The target is an ACB domain-containing protein from Ditrysia, possibly a single domain of it.

Target sequence: MSDAEFQKVAEAVRNWKTRPSDNENLAMYSLYKQATIGDVNISAPGLTDVVASAKFKAWSDRKGISKDDAKKQYIDLAAQLSPKYA

Starting nanobody, numbered sequentially like the target: EVKLVESGGGLVQPGGSLRLSCAASGSISSLDEVGWYRQTPGKQRDLVADIDNPNIRFYGDSVKGRFTISRDNTKNTVYLQMNSLKPEDTAVYYCYGTDEDGTEYWGQGTQVTVSS

Predicted complex (target, then binder):
Amino acid sequence: MSDAEFQKVAEAVRNWKTRPSDNENLAMYSLYKQATIGDVNISAPGLTDVVASAKFKAWSDRKGISKDDAKKQYIDLAAQLSPKYA
Amino acid sequence: EVKLVESGGGLVQPGGSLRLSCAASGSISSLDEVGWYRQTPGKQRDLVADIDNPNIRFYGDSVKGRFTISRDNTKNTVYLQMNSLKPEDTAVYYCYGTDEDGTEYWGQGTQVTVSS
Repeated sequence: MSDAEFQKVAEAVRNWKTRPSDNENLAMYSLYKQATIGDVNISAPGLTDVVASAKFKAWSDRKGISKDDAKKQYIDLAAQLSPKYA
Repeated sequence: EVKLVESGGGLVQPGGSLRLSCAASGSISSLDEVGWYRQTPGKQRDLVADIDNPNIRFYGDSVKGRFTISRDNTKNTVYLQMNSLKPEDTAVYYCYGTDEDGTEYWGQGTQVTVSS
């Protein structure tokens, strides 16, 4: 899966008109982070920081997935969600 | 290096609105995520809203539907539009961002006080 295809899909997602659900956003967020950065590289946030904790958990759960596989999964998820939010 | 400076805080009545601005000294597009935290005395900072690449926005449950985060890369600025403000929104609001290396950047904070 080429990086150009991933970037084109990410640009389309950037321009979606309707905001996905929190769980769908966490899935998209975590795959994007895994695809672009790789394994989580930040410290766990404080327990009272609910949103940051959910983001951290979602990204951490992707640990070990290669950047290329994460790009493929991101593209697949975006295609699944596009009819609802594009 | 990115430096963040907040503005727009102040005193407002319940039900009122404020727009916070966060000006960046480096390119805001170089940050992987940008957003706003808030803190009341004696408590840890809580994420209010952020924008993660490519344009994914998250909001804390207590502000969902009332606050809107946006960014303008041409002005190198992140905004937080706060509507329907409540006394519980009283806090110091901090702009923050992170880069791809996980380095965190924090502003100095701006006070928002919601009081009748």

All structures and binding effects here are predicted by computer rather than measured in a lab.

## Round 1: D52Y and G102T

The binder's D52, in CDR2, rests against target Y29 and forms a salt bridge with target K55, while G102 in CDR3 grazes target N41 and I42. What do D52Y and G102T do?

Result: Predicted affinity is much lower, and no reliable complex emerges. Tyrosine may be too bulky beside target Y29, though either mutation could be responsible. The starting design remains the current lead.

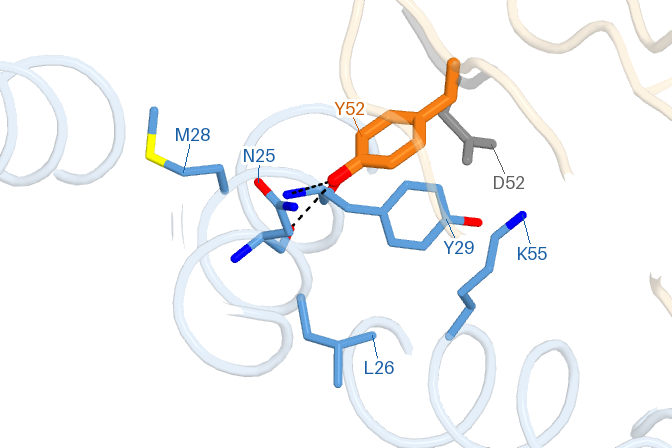
D52Y near target Y29 and K55, with the old side chain gray, the new one orange and target residues blue. Dashes in these pictures mark polar contacts in a single prediction; the discussion ignores those that don't recur across predictions.

## Round 2: D52S and E100R

The binder's E100, in CDR3, hydrogen-bonds through its backbone to target N41. What happens with E100R alongside D52S, at the aspartate touching target Y29 and K55?

Result: A predicted gain, and both mutations carry forward. S52 gives up the salt bridge but stays against target Y29, which binder E33 now also touches. R100 keeps the N41 bond and adds one to the backbone of target T36. Serine may free up room, while arginine supplies a long-reaching hydrogen-bond donor.

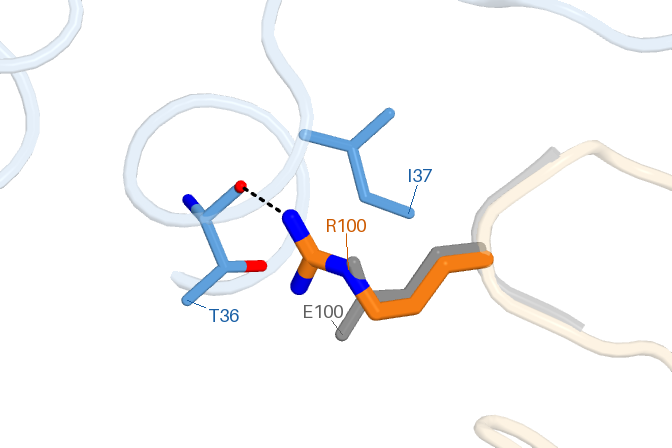
E100R beside target T36 and I37.

## Round 3: Y59F and T98L

The binder's Y59 (CDR2) brushes target R19 and V51, and T98 (CDR3) has no lasting contact. How do Y59F and T98L fare?

Result: The modelled interaction gets stronger, making this the current lead. F59 lies against target R19, L98 meets target I42, and binder E33 adds packing with target K33. Leucine against isoleucine is a natural hydrophobic match, though the mutations' contributions cannot be separated.

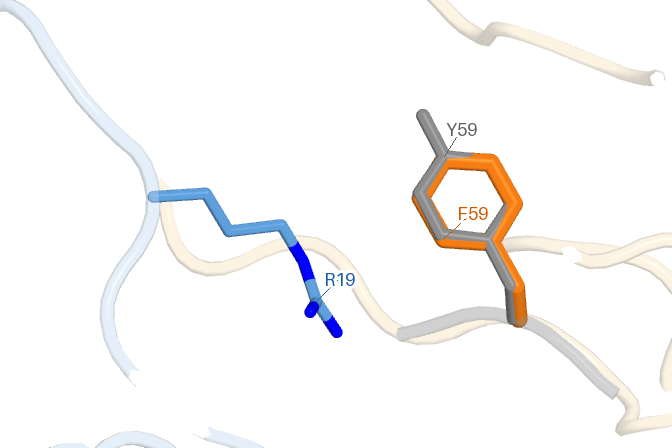
Y59F next to target R19.

## Round 4: V34M and I56M

In the current lead, V34 (CDR1) makes no regular target contact and I56 (CDR2) leans on target N25. What comes of V34M and I56M?

Result: Predicted affinity is higher, and both are kept. M56 spans target N25, M28 and Y29, so its flexible, unbranched chain plausibly fits this helical surface better. M34 stays out of contact, and any effect from it is probably indirect.

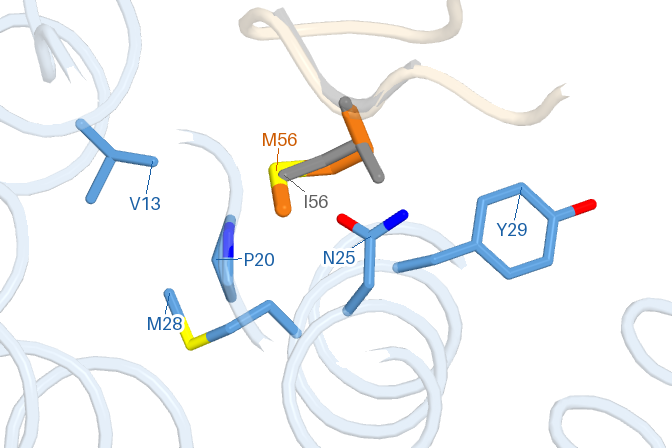
I56M among target N25, M28 and Y29.

## Round 5: S52L and R100P

The binder's S52 touches target Y29, and R100 bonds to target T36 and N41 while lying near the like-charged K67. What about S52L and R100P?

Result: A large predicted loss, so the current lead stands. L52 still touches target Y29, but P100 loses the T36 bond. Binder M56 gains target Y32, while E33 loses its packing on Y29 and P54 leaves target V13 and R14. Leucine may be pushing CDR2 out of place.

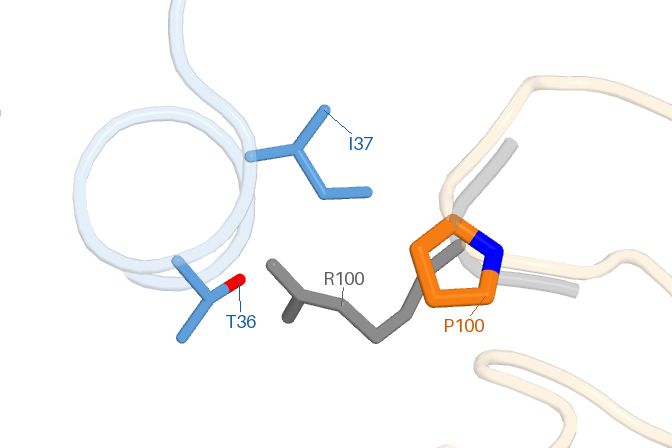
R100P beside target T36 and I37.

## Round 6: R100F and G102H

The binder's R100 bonds to target T36 and N41, and G102 skims N41 and I42. How does the design respond to R100F and G102H?

Result: The modelled interaction weakens, and neither is kept. F100 trades the T36 bond for contact with target I37. H102 meets target I42, apparently displacing binder L98, and binder E33 loses its packing on target Y29. The new contacts seem not to repay those lost.

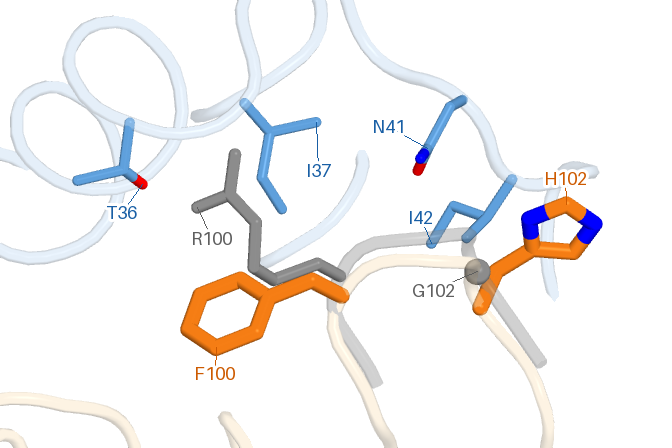
R100F and G102H with target T36, I37, N41 and I42.

## Round 7: D50K and F58Y

In CDR2, D50 forms a salt bridge with target K55, and F58 nestles among target N25, L26, Y29, V51 and K55. What follows from D50K and F58Y?

Result: Predicted affinity falls sharply, with no dependable binding geometry, and the current lead holds. Lysine probably repels target K55, and tyrosine's hydroxyl may not fit the largely hydrophobic site.

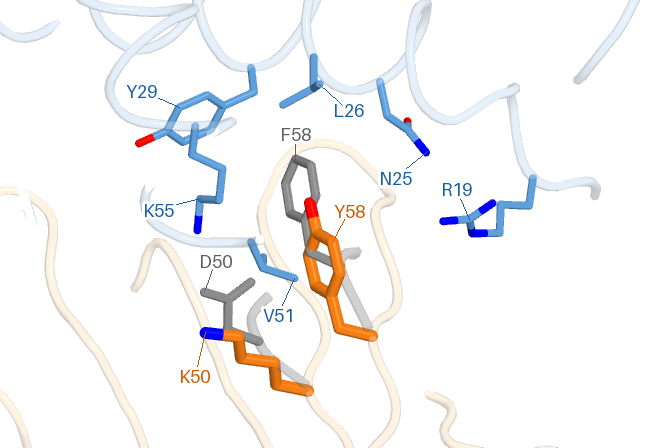
F58Y and D50K around target L26, Y29, V51 and K55.

## Round 8: N55I and R57L

Also in CDR2, N55 lies against target R14 and hydrogen-bonds to its backbone, while the backbone of R57 bonds to target R19 and N25. What do N55I and R57L change?

Result: The modelled interaction is much weaker, and both are dropped. I55 touches target R14 without the hydrogen bond, L57 keeps only the N25 bond, and binder P54 slips off target V13 and R14. The lost polar links probably help position the loop.

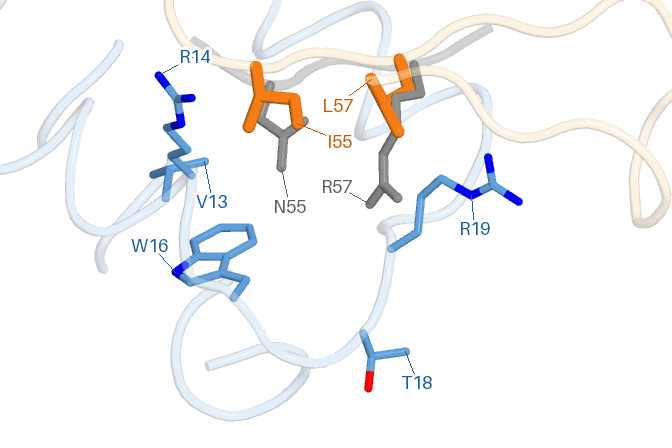
R57L and N55I near target V13, R14 and R19.

## Round 9: E33D and L98M

The binder's E33, in CDR1, forms salt bridges with target K33 and K55 and both touches and hydrogen-bonds to Y29. L98 sits on target I42. Where do E33D and L98M take the design?

Result: Predicted affinity is essentially unchanged, and the current lead stays. The shorter D33 keeps only the K33 bridge, but binder S52 picks up a hydrogen bond to target K55, perhaps compensating. M98 still covers target I42.

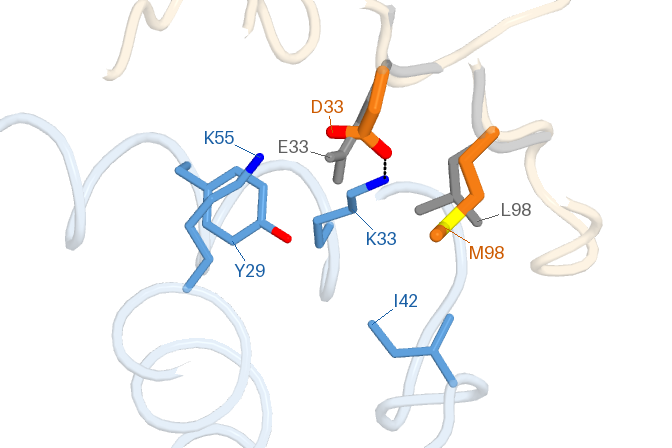
E33D and L98M with target Y29, K33, I42 and K55.

## Round 10: N55F and D101Y

The binder's N55 bonds to the backbone of target R14, and D101 in CDR3 only grazes target N41. What is the effect of N55F and D101Y?

Result: A predicted loss, so neither carries forward. F55 rests on target R14, and Y101 remains peripheral. Like isoleucine, phenylalanine cannot donate asparagine's hydrogen bond, which may be the cost.

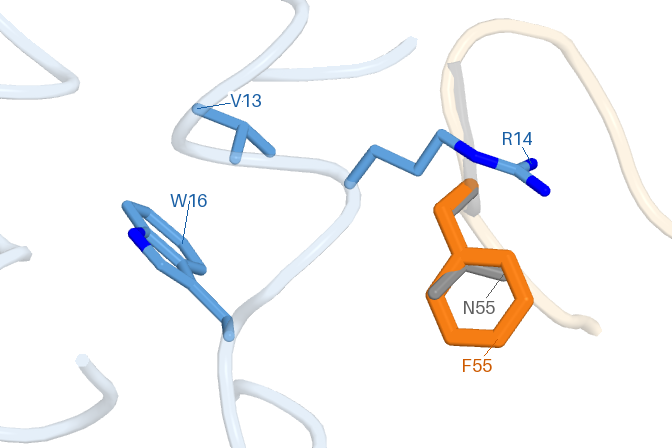
N55F beside target V13, R14 and W16.

## Round 11: M56F and R100E

The binder's M56 covers target N25, M28 and Y29, and R100 bonds to target T36 and N41. How do M56F and R100E compare?

Result: Predicted affinity is lower, and the current lead is unchanged. F56 trades target N25 for V13 and Y32, and may crowd binder P54, which loses V13. E100 touches target I37 but cannot donate the T36 bond. A charge better suited to target K67 does not rescue the pair.

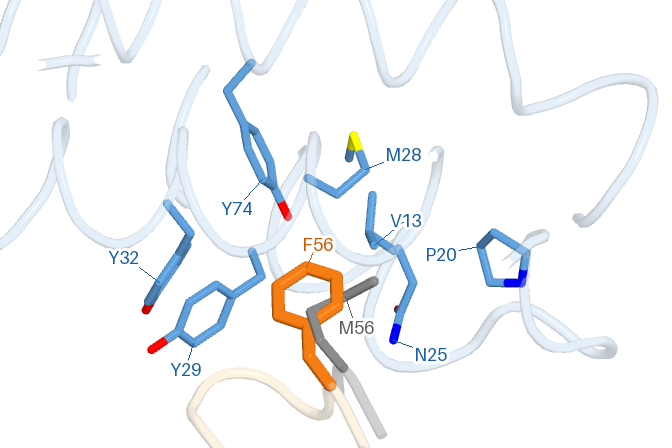
M56F among target V13, M28, Y29 and Y32.

## Round 12: D32G and F58G

The binder's D32, in CDR1, pairs with target K33, and F58 fills the site around target L26, Y29 and V51. What happens with D32G and F58G?

Result: A steep predicted loss, with no convincing complex, and both are discarded. Removing these side chains sacrifices a salt bridge and probably leaves a cavity where the ring sits.

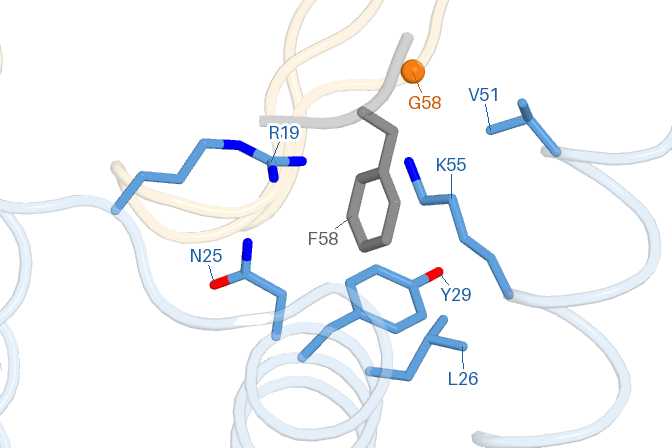
F58G facing target L26, Y29, V51 and K55.

## Round 13: S52G and M56L

The binder's S52 and M56 both touch target Y29, and M56 also reaches N25 and M28. What do S52G and M56L bring?

Result: The modelled interaction gets weaker, so the current lead remains. G52 has no lasting contact, and L56 keeps target M28 and Y29 but loses N25. Both replacements seem to cover too little surface.

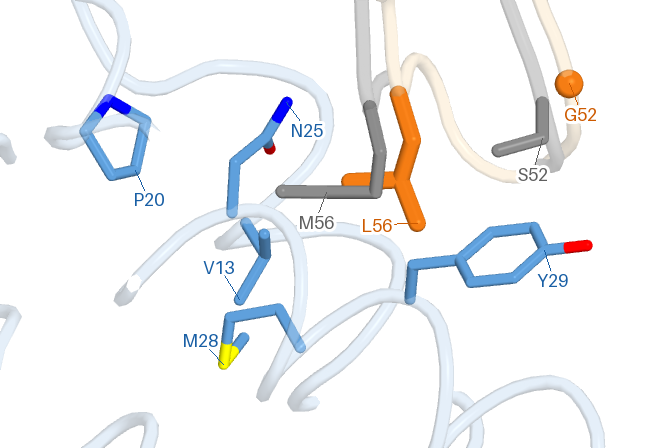
M56L and S52G near target N25, M28 and Y29.

## Round 14: D50E and P54I

The binder's D50 pairs with target K55, while P54 in CDR2 tucks against target A10, V13, R14 and Y32. How do D50E and P54I perform?

Result: Predicted affinity drops, and neither is retained. E50 preserves the salt bridge, but I54 touches only target Y32 and Y74. Binder N53 gains a backbone bond to target R14, and framework Y37 loses its packing on target D49. Proline's compact ring may suit this spot better.

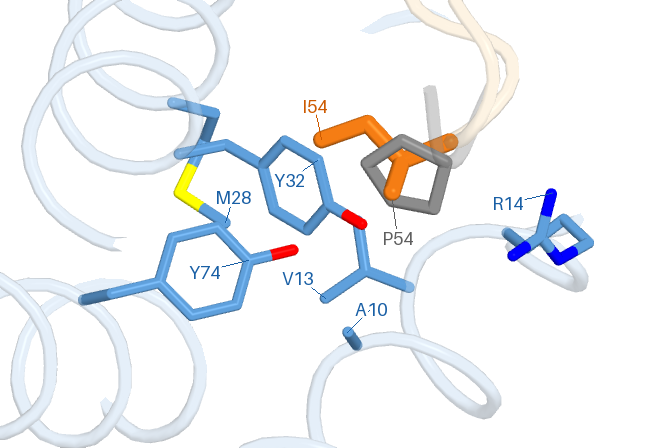
P54I among target A10, V13, R14, Y32 and Y74.

## Round 15: D32S and F59A

The binder's D32 bridges to target K33, and F59 now only brushes target R19 and V51. What comes of D32S and F59A?

Result: A predicted loss that leaves the current lead in place. S32 makes a hydrogen bond to target K33, probably a poorer link than the salt bridge, and A59 merely grazes V51. Target D49 loses binder Y37, gains a backbone bond from binder L47, and ends up near the binder's like-charged D46.

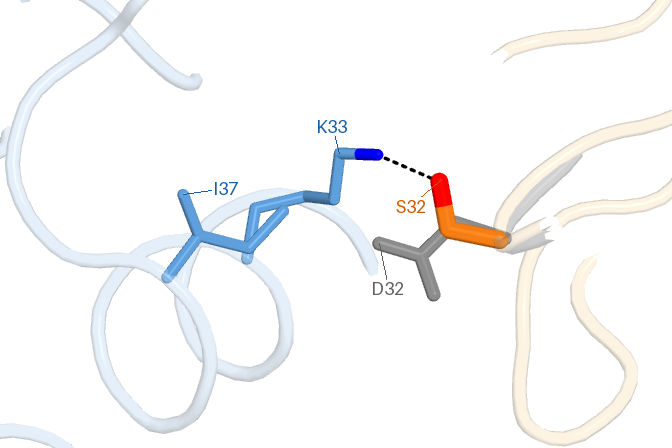
D32S beside target K33 and I37.

## Round 16: D32E and R57F

The binder's D32 pairs with target K33, and R57 makes backbone bonds to target R19 and N25. What about D32E and R57F?

Result: The modelled interaction is far weaker, and both are set aside. E32 keeps the charge but loses the salt bridge, suggesting that length matters. F57 retains both bonds and lies against target R19, and binder P54 gains a backbone bond to target R14. These contacts do not explain so large a drop.

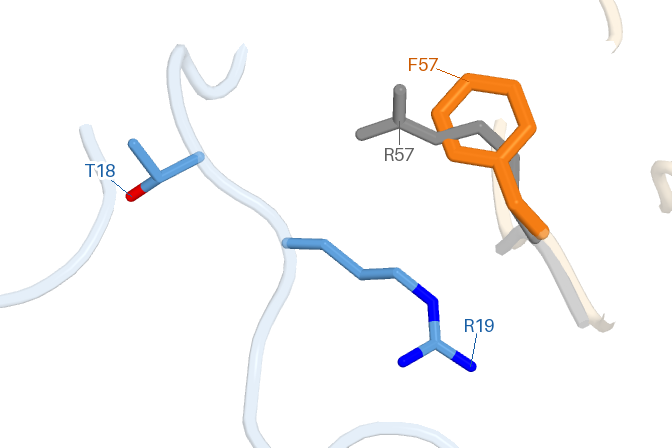
R57F next to target T18 and R19.

## Round 17: N53D and P54N

In CDR2, N53 touches target Y32, and P54 contacts target A10, V13, R14 and Y32. How does the design take N53D and P54N?

Result: Predicted affinity is lower, so the current lead stays. D53 adds a backbone bond to target R14, and N54 hydrogen-bonds to target Y74. Both touch Y32, but the packing on A10, V13 and R14 disappears, as with isoleucine, and probably outweighs the new bonds.

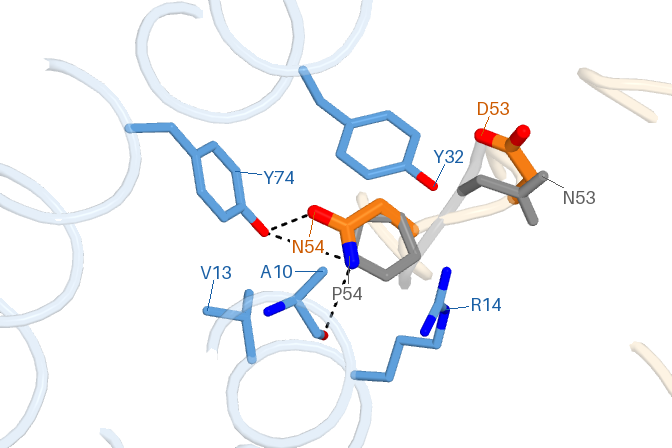
P54N and N53D with target A10, V13, R14, Y32 and Y74.

## Round 18: S52R and R100M

The binder's S52 rests on target Y29, and R100 bonds to target T36 and N41. What follows from S52R and R100M?

Result: A large predicted loss, with no trustworthy complex, and neither is adopted. R52 likely brings too much bulk and a positive charge near target K55, while methionine cannot replace arginine's bond to T36.

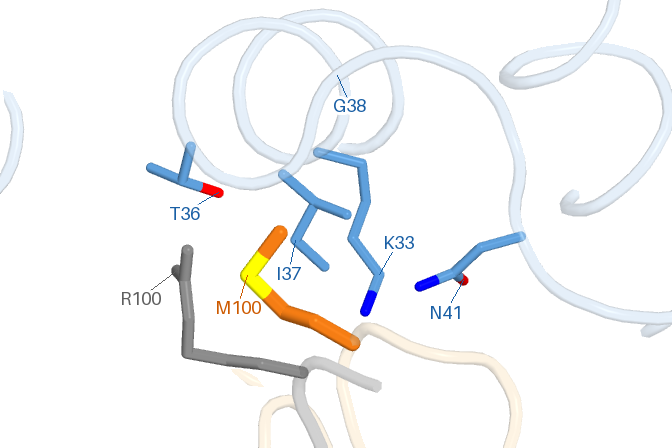
R100M laid onto the earlier design's pose, near target T36, I37 and N41.

## Round 19: F58L and G102Q

The binder's F58 sits among target N25, L26, Y29, V51 and K55, and G102 skims target N41 and I42. What do F58L and G102Q do?

Result: Predicted affinity is much lower, no reliable complex appears, and both are dropped. Leucine may underfill the ring's site, and glutamine may crowd CDR3.

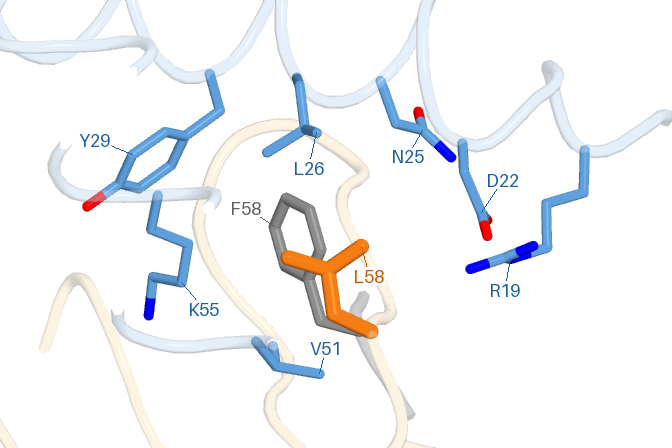
F58L facing target L26, Y29, V51 and K55.

## What this target wants

The best design comes from round 4 and carries V34M, D52S, I56M, Y59F, T98L and E100R. Its interface is confidently modelled, and its predicted affinity is far higher than the starting nanobody's.

Final sequence: EVKLVESGGGLVQPGGSLRLSCAASGSISSLDEMGWYRQTPGKQRDLVADISNPNMRFFGDSVKGRFTISRDNTKNTVYLQMNSLKPEDTAVYYCYGLDRDGTEYWGQGTQVTVSS

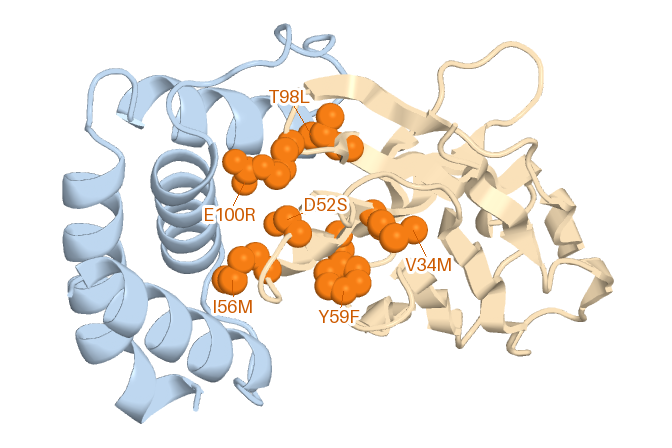
The final complex, with the target pale blue, the binder pale orange and side chains that differ from the start as orange spheres.

Mutations come in pairs throughout, so preferences at single positions are inferences. The predictions favor a closely fitted CDR2: phenylalanine at 58 against target L26, Y29 and V51, flexible methionine at 56 across N25, M28 and Y29, and proline at 54 against A10, V13, R14 and Y32. Small serine suits binder position 52, while N55 and R57 tie the loop to target R14, R19 and N25.

Around this core, they favor acids at binder positions 32, 33 and 50 facing target K33 and K55, with aspartate at 32 and either acid at 33. In CDR3, they favor leucine or methionine at 98 for target I42, and arginine at 100 for the T36 backbone. Binder framework residues Y37, Q44, L47 and K64, never varied, meet target D49, T48, V51 and D22, respectively.

The predictions argue against bulk at binder positions 52 and 102, positive charge near target K55, replacing the binder's F58 or P54, and trading hydrogen bonds for hydrophobic contact at 55, 57 or 100.